The target, a nucleotidyltransferase domain-containing protein from Bacillota: MNEKTALLDALRDGIVRLCAPCRIYVFNQKSSPSGEVTAVKLCVIVPGGDPRETESRLYVQLESDLPFDLLVYTQEEWDRLLQTRLSFARHIRETGRLLYAAD

The starting binder, an antibody Fv: VH: QVQLVQSGAEVKKPGSSVKVSCKASGYDYTYDLAHWVRQAPGQGLEWMGVISLYNGDTDYNQRFKGRVTITADESTSTAYMELSSLRSEDTAVYYCARNFDPYKRLIYWGQGTLVTVSS VL: DIVMTQTPLSLSVTPGQPASISCRSSRSVDDSLGYNVLHWYLQKPGQSPQLLIYKISNRHIGVPDRFSGSGSGTDFTLKISRVEAEDVGVYYCSQSYGPRVTFGQGTKLEIK

Folding the sequences together gives this model.
Amino acid sequence: MNEKTALLDALRDGIVRLCAPCRIYVFNQKSSPSGEVTAVKLCVIVPGGDPRETESRLYVQLESDLPFDLLVYTQEEWDRLLQTRLSFARHIRETGRLLYAAD
Amino acid sequence: QVQLVQSGAEVKKPGSSVKVSCKASGYDYTYDLAHWVRQAPGQGLEWMGVISLYNGDTDYNQRFKGRVTITADESTSTAYMELSSLRSEDTAVYYCARNFDPYKRLIYWGQGTLVTVSS
Amino acid sequence: DIVMTQTPLSLSVTPGQPASISCRSSRSVDDSLGYNVLHWYLQKPGQSPQLLIYKISNRHIGVPDRFSGSGSGTDFTLKISRVEAEDVGVYYCSQSYGPRVTFGQGTKLEIK
């Protein structure tokens, strides 16, 4: 068990439980000099629904000691934005770290 | 603190070119977009174009097609805007604006660079 | 090309009174897709523009709650519930569509 990522792993698992995402990317991470994760920004891709509602629900229901920010897309929005030049989704896909993928 | 510092004011003759720089400091700008916006005296804001500091991709306002070139030096976090074939109508304050978020919010703005085109 | 039309172009308000600025876009805004969004900026005299409201109705950090935004489709409104002297300047709506940005003509707010 990696103690340096334990809070991030718990946050990931909470998100998976609450909204059953397709994927989760980390697109920004702060770490201490010793390598502990101290803050994250996550992109959560969900199968459908209203991503604003999903984002709000996650902020209300997640219990985490790790400071976090969320950006929620539906799979359809994500796929469309990946085809758009200079989109933020393309930046995340090209430079982000995959934290979770459903099979 | 975040700062965008632009190069100083310039006086140019018609037909010449100008290149304005915009250097960022004080924040993480690894995957930043740099926008250029101008404002003629007494007039509104006019978007000119954008560049990605990460990969150099650009997009331009068609009104400036063929006259504006936007470039960047990622290693120095500096964006540049060059406007060629200058006319008196190009007299304006030129702003850079930068951000890193999905909604293209123009959060950080430079101080502006006055370019005066006169004969 | 997107055209953003603001009304009025000039507004003179007694301090403490409300102000309302309208913005109409030739292209419908659809914030649900995250690539076509509407914002409001303020340019105070002698200063660079500053973000006030993003995604129609969200105040940028540090913006007083007397500022509010609303609207949908092609019609949007910025309201100031009680104008103060520091609110003087030119207000711009903007639409970001993909990587491109279009501004309205601006609305100059003055104190009577």

Binder residues carry the prefix H: (heavy chain) or L: (light chain), and target residues have none. Numbering is sequential along each chain and follows no antibody scheme. All structures and binding changes were computed, not measured.

The site combined helices, strands and a loop running from Thr84 to Ser87. At the start, H:Asp57 and L:Pro99 lay against Leu86, and H:Thr58 made a backbone hydrogen bond to Arg85. H:Phe100 and H:Pro102 met Phe88, while H:Tyr31 covered His91 and Thr95. CDR-L1 reached Arg52, Glu77, Arg80 and Leu81.

## Trial 1: H:Asp57

Mutating H:aspartate 57 to glutamate, in CDR-H2, left predicted affinity about the same. The longer side chain kept its contact with Leu86 and reached Arg85 to form a salt bridge. Charge pairs often barely repay the cost of shedding water, which may have applied here. The starting design remained the current lead.

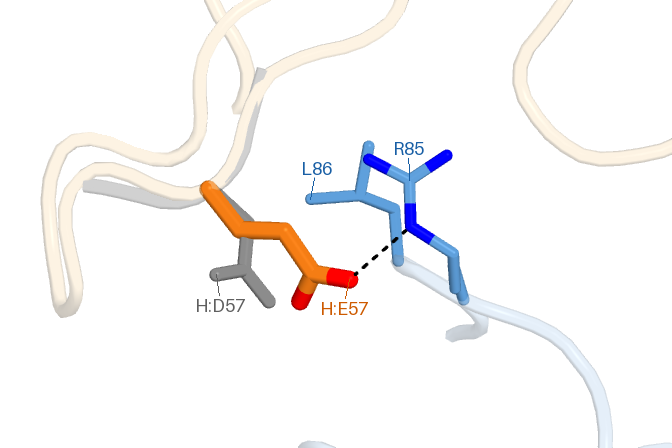
H:aspartate 57 to glutamate beside Arg85 and Leu86, with the old side chain gray, the new one orange and target residues blue. These views use one predicted model apiece and draw its polar contacts as dashes; a bond that most other predictions lack is treated as absent in the text.

## Trial 2: H:Asn55, H:Pro102 and L:Ser32

Together, H:asparagine 55 to glutamate, H:proline 102 to methionine and L:serine 32 to asparagine gave a predicted loss. The proline, in CDR-H3, had rested on Leu71 and Phe88, whereas H:Asn55 only grazed Glu94 and L:Ser32 only grazed Glu77. The variant could not be placed reliably on the target. A loosened loop or repulsion from Glu94 was plausible, but no single mutation could be blamed, and all were dropped.

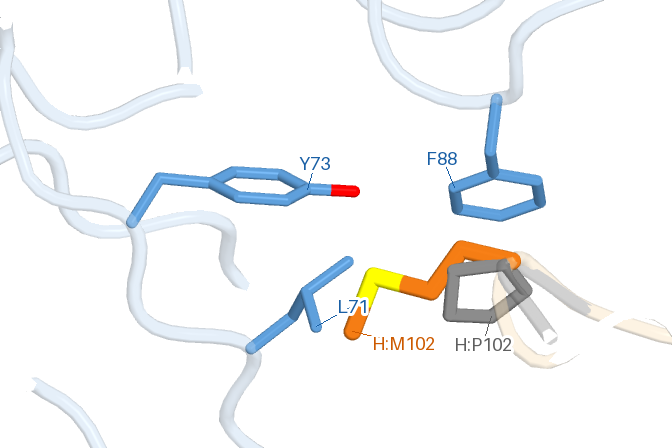
H:proline 102 to methionine near Leu71, Tyr73 and Phe88, with the variant overlaid on the earlier pose.

## Trial 3: L:Leu33

With L:leucine 33 to proline, the antibody was predicted to bind more tightly. This CDR-L1 position traded contact with Glu77 for contact with the strand residues Leu71 and Tyr73. A nonpolar ring may have suited those neighbours better than leucine suited an acid, and proline may also have stiffened the loop. This became the current lead.

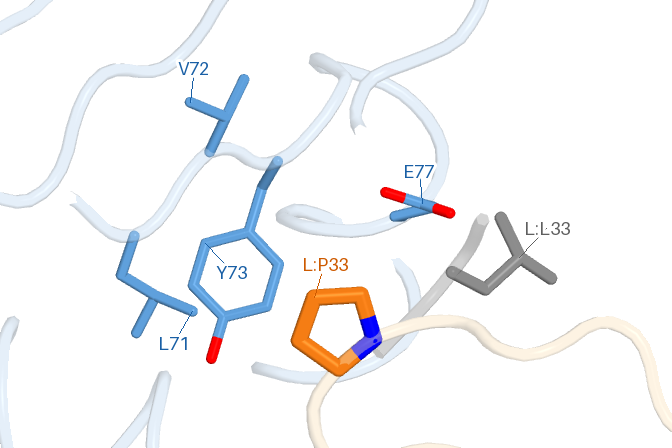
L:leucine 33 to proline near Leu71, Val72, Tyr73 and Glu77, with the old binder overlaid on the new pose.

## Trial 4: H:Ser52

The mutation of H:serine 52 to aspartate brought a predicted gain and was kept. Both side chains merely brushed Leu86 from CDR-H2, so the effect was probably indirect. In CDR-H1, H:Thr30 gained a hydrogen bond to His91, and H:Tyr31 bonded to the Leu86 backbone and settled against Ser87. These additions may have outweighed the packing lost by H:Phe100 on Phe88 and His91, and by L:Pro33 on Leu71.

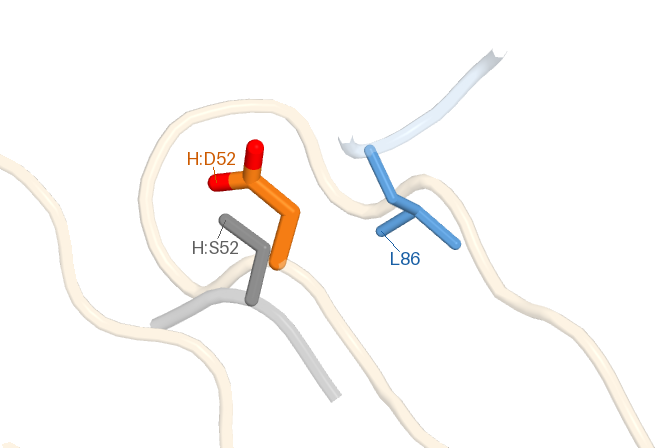
H:serine 52 to aspartate beside Leu86.

## Trial 5: H:Ile107

Changing H:isoleucine 107 to serine made no appreciable difference to predicted binding. Neither residue held a lasting contact with the target, which probably explained why this CDR-H3 position tolerated a small polar group. The mutation was not kept.

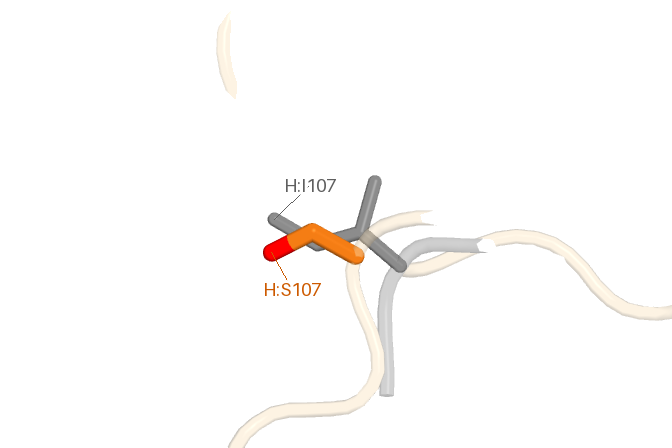
H:isoleucine 107 to serine, with no target residue near enough to draw.

## Trial 6: H:Asp59

Predicted affinity was lower after mutating H:aspartate 59 to serine, and the current lead stood. This CDR-H2 position skimmed Leu86 either way. Elsewhere, the CDR-H1 contacts gained in trial 4 disappeared, and Glu94 gained a hydrogen bond from H:Asn55 but also lay near the like charge of H:Asp52. The original aspartate may have helped position the loops, since its direct contact did not explain the result.

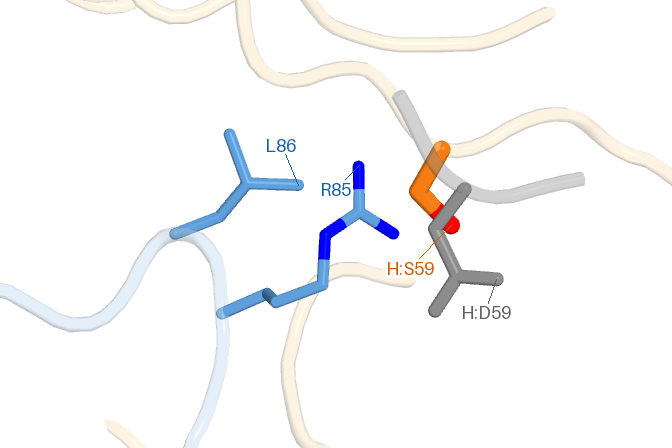
H:aspartate 59 to serine near Arg85 and Leu86.

## Trial 7: H:Thr30

Mutating H:threonine 30 to leucine was predicted to be roughly neutral and was not carried forward. Lacking a hydroxyl, leucine lost the hydrogen bond to His91, while H:Tyr31 exchanged contacts with Leu86, Ser87 and Phe88 for one with Thr95. H:Asp52 and H:Asn55 again approached Glu94. Much the same rearrangement had accompanied the predicted loss in trial 6, so it was unlikely to have been the whole cause there.

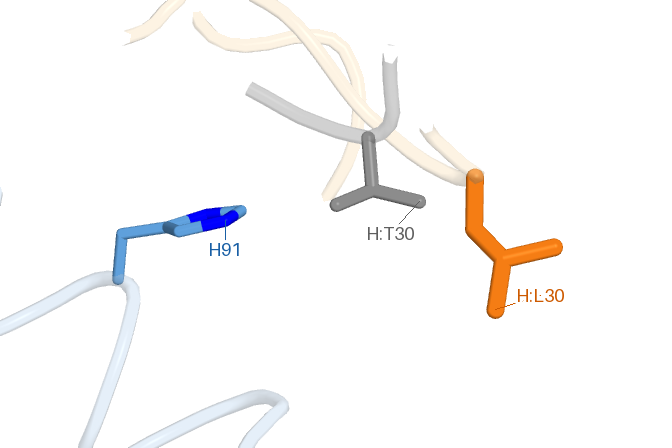
H:threonine 30 to leucine beside His91.

## Trial 8: H:Tyr31, H:Phe100 and H:Pro102

Combining H:tyrosine 31 to arginine, H:phenylalanine 100 to leucine and H:proline 102 to asparagine produced a large predicted loss. All three original rings had touched Phe88, H:Phe100 only lightly, and the tyrosine had also bonded to the target backbone. No dependable binding pose emerged for the variant, which was discarded. Removing so much ring surface around Phe88 probably hurt, although the individual effects could not be separated.

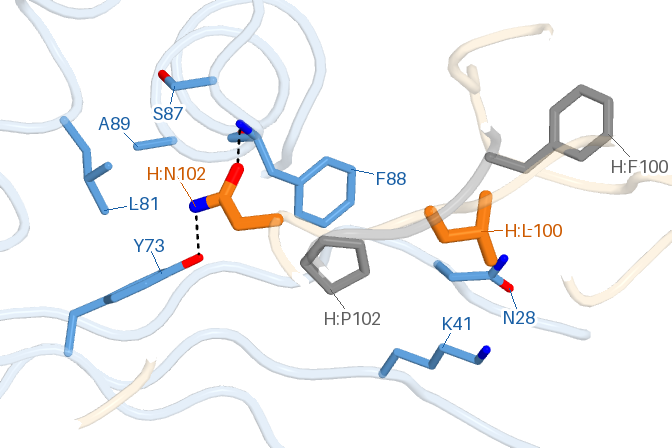
H:proline 102 to asparagine and H:phenylalanine 100 to leucine, with target residues including Tyr73, Leu81 and Phe88.

## Trial 9: H:Leu33

Predicted affinity held steady on changing H:leucine 33 to valine, in CDR-H1. The shorter branch no longer reached Leu86, while H:Asn55 bonded to Glu94 and L:Tyr35 met Arg80. Either the lost contact mattered little or the new ones compensated. The current lead kept its leucine.

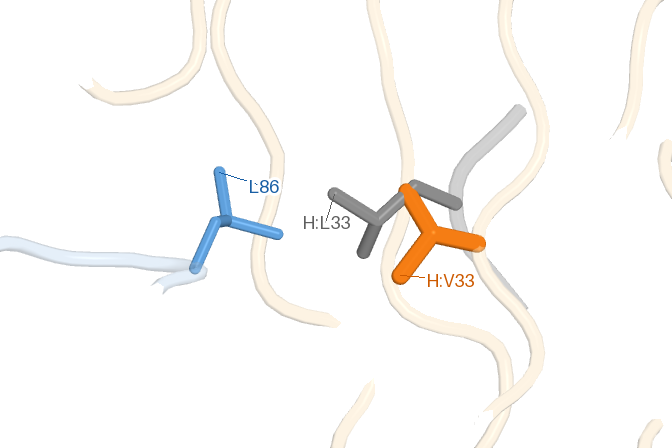
H:leucine 33 to valine beside Leu86.

## Trial 10: H:Asp101

The change of H:aspartate 101 to phenylalanine was predicted to destabilize the complex severely and was rejected. The aspartate had made only glancing contact with Phe88, and the ring made equally little with Lys41. The antibody shifted, losing CDR-H1 contacts with Leu86, Ser87 and His91. The aspartate may have supported the shape of CDR-H3, or the ring may have been too bulky for the old pose.

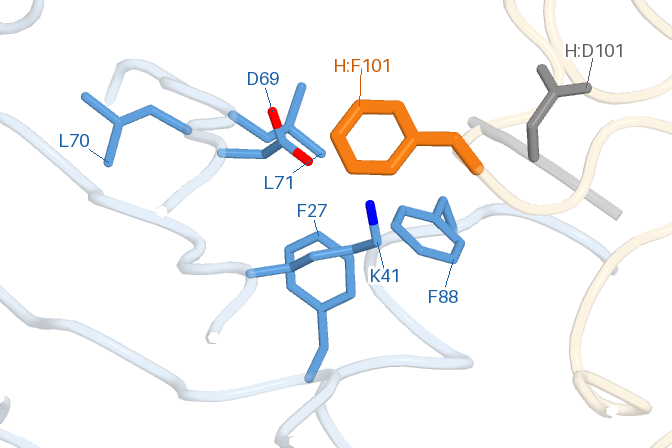
H:aspartate 101 to phenylalanine, with target residues including Phe27, Lys41, Leu71 and Phe88.

## Trial 11: H:Asp57, H:Pro102 and L:Pro99

A variant carrying H:aspartate 57 to glycine, H:proline 102 to aspartate and L:proline 99 to alanine was predicted to bind more weakly. In a shifted pose, H:Asp102 hydrogen-bonded to Tyr73 and the backbone of Phe88 and Ala89, and H:Asp59 formed a salt bridge with Arg85. However, the proline's contact with Leu71 was gone, and H:Gly57 scarcely reached Leu86, although L:Ala99 still did. Lost packing and more flexible loops may have outweighed the new bonds. None of the three was kept.

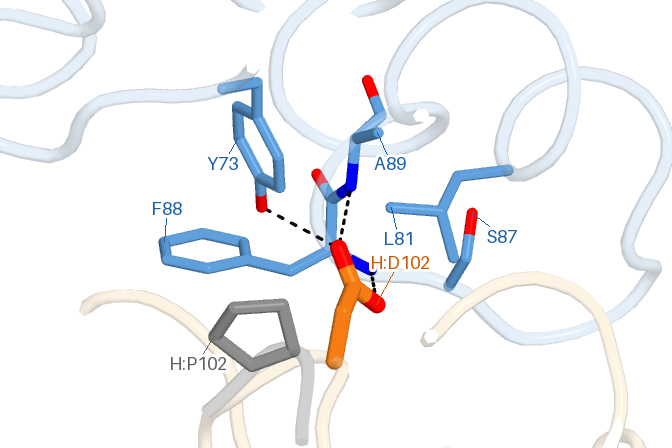
H:proline 102 to aspartate near Tyr73, Leu81, Ser87, Phe88 and Ala89, with the old binder overlaid on the new pose.

## Trial 12: L:Gly34

Mutating L:glycine 34 to aspartate was predicted to stabilize the complex, giving a new current lead. Glycine had made no persistent contact. The aspartate nestled against Leu81, Ser87 and Phe88 and hydrogen-bonded to Tyr73 and the backbone of Phe88 and Ala89. H:Lys104 also gained a bond to the Leu86 backbone.

Phe88 and Ala89 lay at the start of a helix, where free backbone NH groups typically welcome a carboxylate. H:Asp102 had found the same niche in trial 11, but CDR-L1 could apparently fill it without sacrificing a useful side chain.

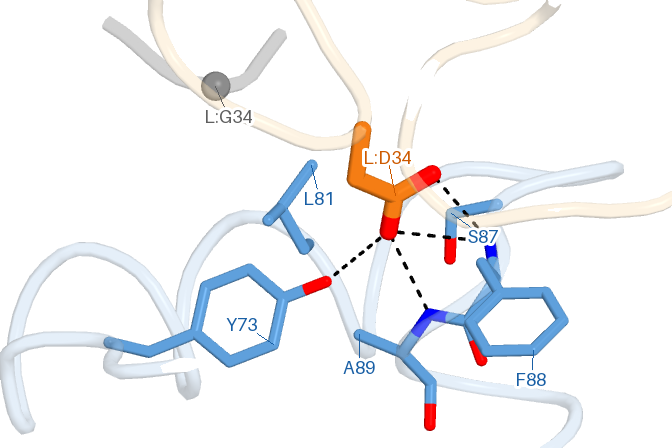
L:glycine 34 to aspartate near Tyr73, Leu81, Ser87, Phe88 and Ala89, with the old binder overlaid on the new pose.

## Trial 13: H:Tyr31, H:Tyr54 and L:Pro33

Together, H:tyrosine 31 to phenylalanine, H:tyrosine 54 to asparagine and L:proline 33 to leucine raised predicted affinity, and all were kept. H:Phe31 gave up the tyrosine's contact with His91, while H:Asn54 met Thr95, which its predecessor had stopped touching. L:Leu33 reversed trial 3, but by now the proline made only faint contacts, as did the leucine replacing it. Meanwhile H:Tyr29 came to rest on Phe27, Asn28 and Lys41. That added packing offered a likely explanation, though it could not be assigned to any one mutation.

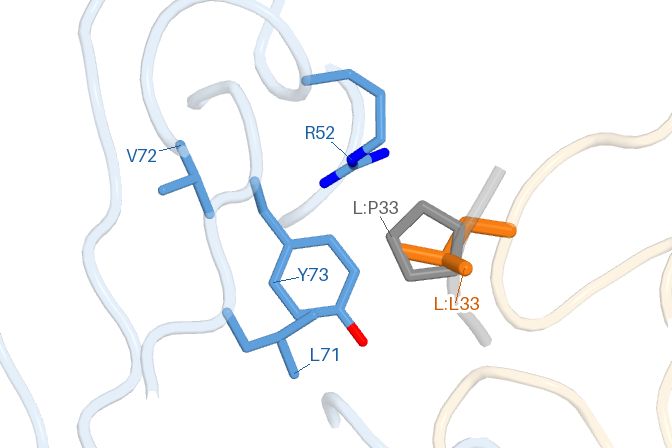
L:proline 33 to leucine near Arg52, Leu71, Val72 and Tyr73.

## Trial 14: H:Asp52

Changing H:aspartate 52 to glutamate gave neither a clear predicted gain nor a loss. The extra methylene allowed contact with His91, but the negative charge stayed close to Glu94, so any repulsion probably persisted. The aspartate was retained.

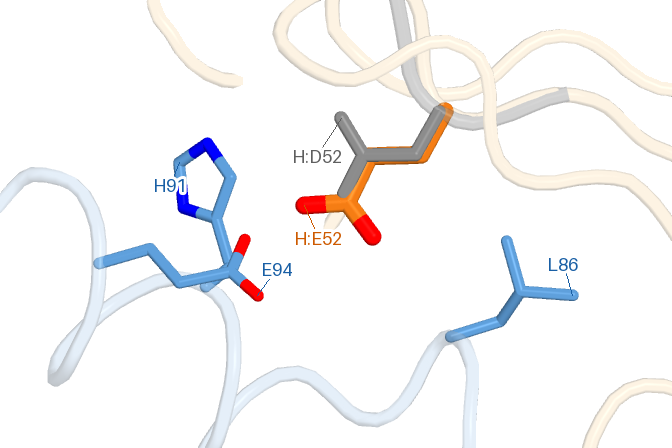
H:aspartate 52 to glutamate near Leu86, His91 and Glu94.

## Trial 15: H:Tyr29

With H:tyrosine 29 to isoleucine, the antibody was predicted to bind more weakly. The tyrosine had spanned Phe27, Asn28, Lys41 and Phe88, whereas isoleucine held none of them, and H:Asp32 lost its hydrogen bond to His91. New contacts of H:Phe31 with Phe88 and His91 apparently did not compensate. This surface seemed to prefer a long, flat side chain, and the tyrosine stayed.

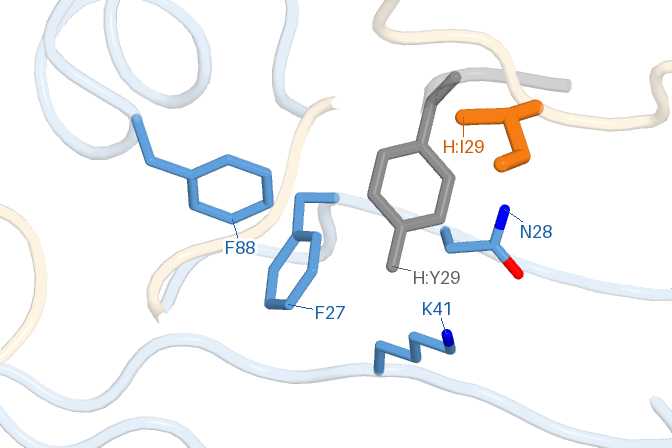
H:tyrosine 29 to isoleucine near Phe27, Asn28, Lys41 and Phe88.

## The resulting design

The best design came from trial 13: VH: QVQLVQSGAEVKKPGSSVKVSCKASGYDYTFDLAHWVRQAPGQGLEWMGVIDLNNGDTDYNQRFKGRVTITADESTSTAYMELSSLRSEDTAVYYCARNFDPYKRLIYWGQGTLVTVSS VL: DIVMTQTPLSLSVTPGQPASISCRSSRSVDDSLDYNVLHWYLQKPGQSPQLLIYKISNRHIGVPDRFSGSGSGTDFTLKISRVEAEDVGVYYCSQSYGPRVTFGQGTKLEIK

It carried H:tyrosine 31 to phenylalanine, H:serine 52 to aspartate, H:tyrosine 54 to asparagine and L:glycine 34 to aspartate. Its predicted affinity was far higher than at the start, and its interface was modelled with confidence.

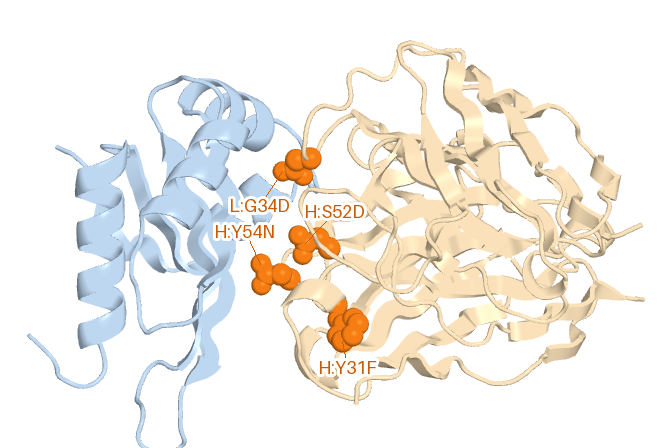
The final complex, with the target pale blue, the binder pale orange and side chains that differ from the start as orange spheres.

## What this target wanted from a binder

The predictions favored a small carboxylate, L:Asp34, bonded to Tyr73 and the backbone of Phe88 and Ala89. They also favored rings around Phe88: H:Tyr29 extending to Phe27, Asn28 and Lys41, H:Phe100 to His91, and H:Pro102 to Leu71. Of these rings, only the tyrosine was tested alone. H:Asp57 and L:Pro99 covered Leu86, while H:Asp32, H:Asn55 and H:Thr58 supplied hydrogen bonds to His91, Glu94 and Arg85, respectively. Acidic residues were preferred at H:52, H:59 and H:101 despite little direct contact.

The predictions argued against a bulky aromatic at H:101, serine at H:59 and isoleucine at H:29. Replacing H:Pro102 also looked risky, since every combination that did so gave a predicted loss. Lengthening the acids at H:52 or H:57 added contacts but no predicted affinity.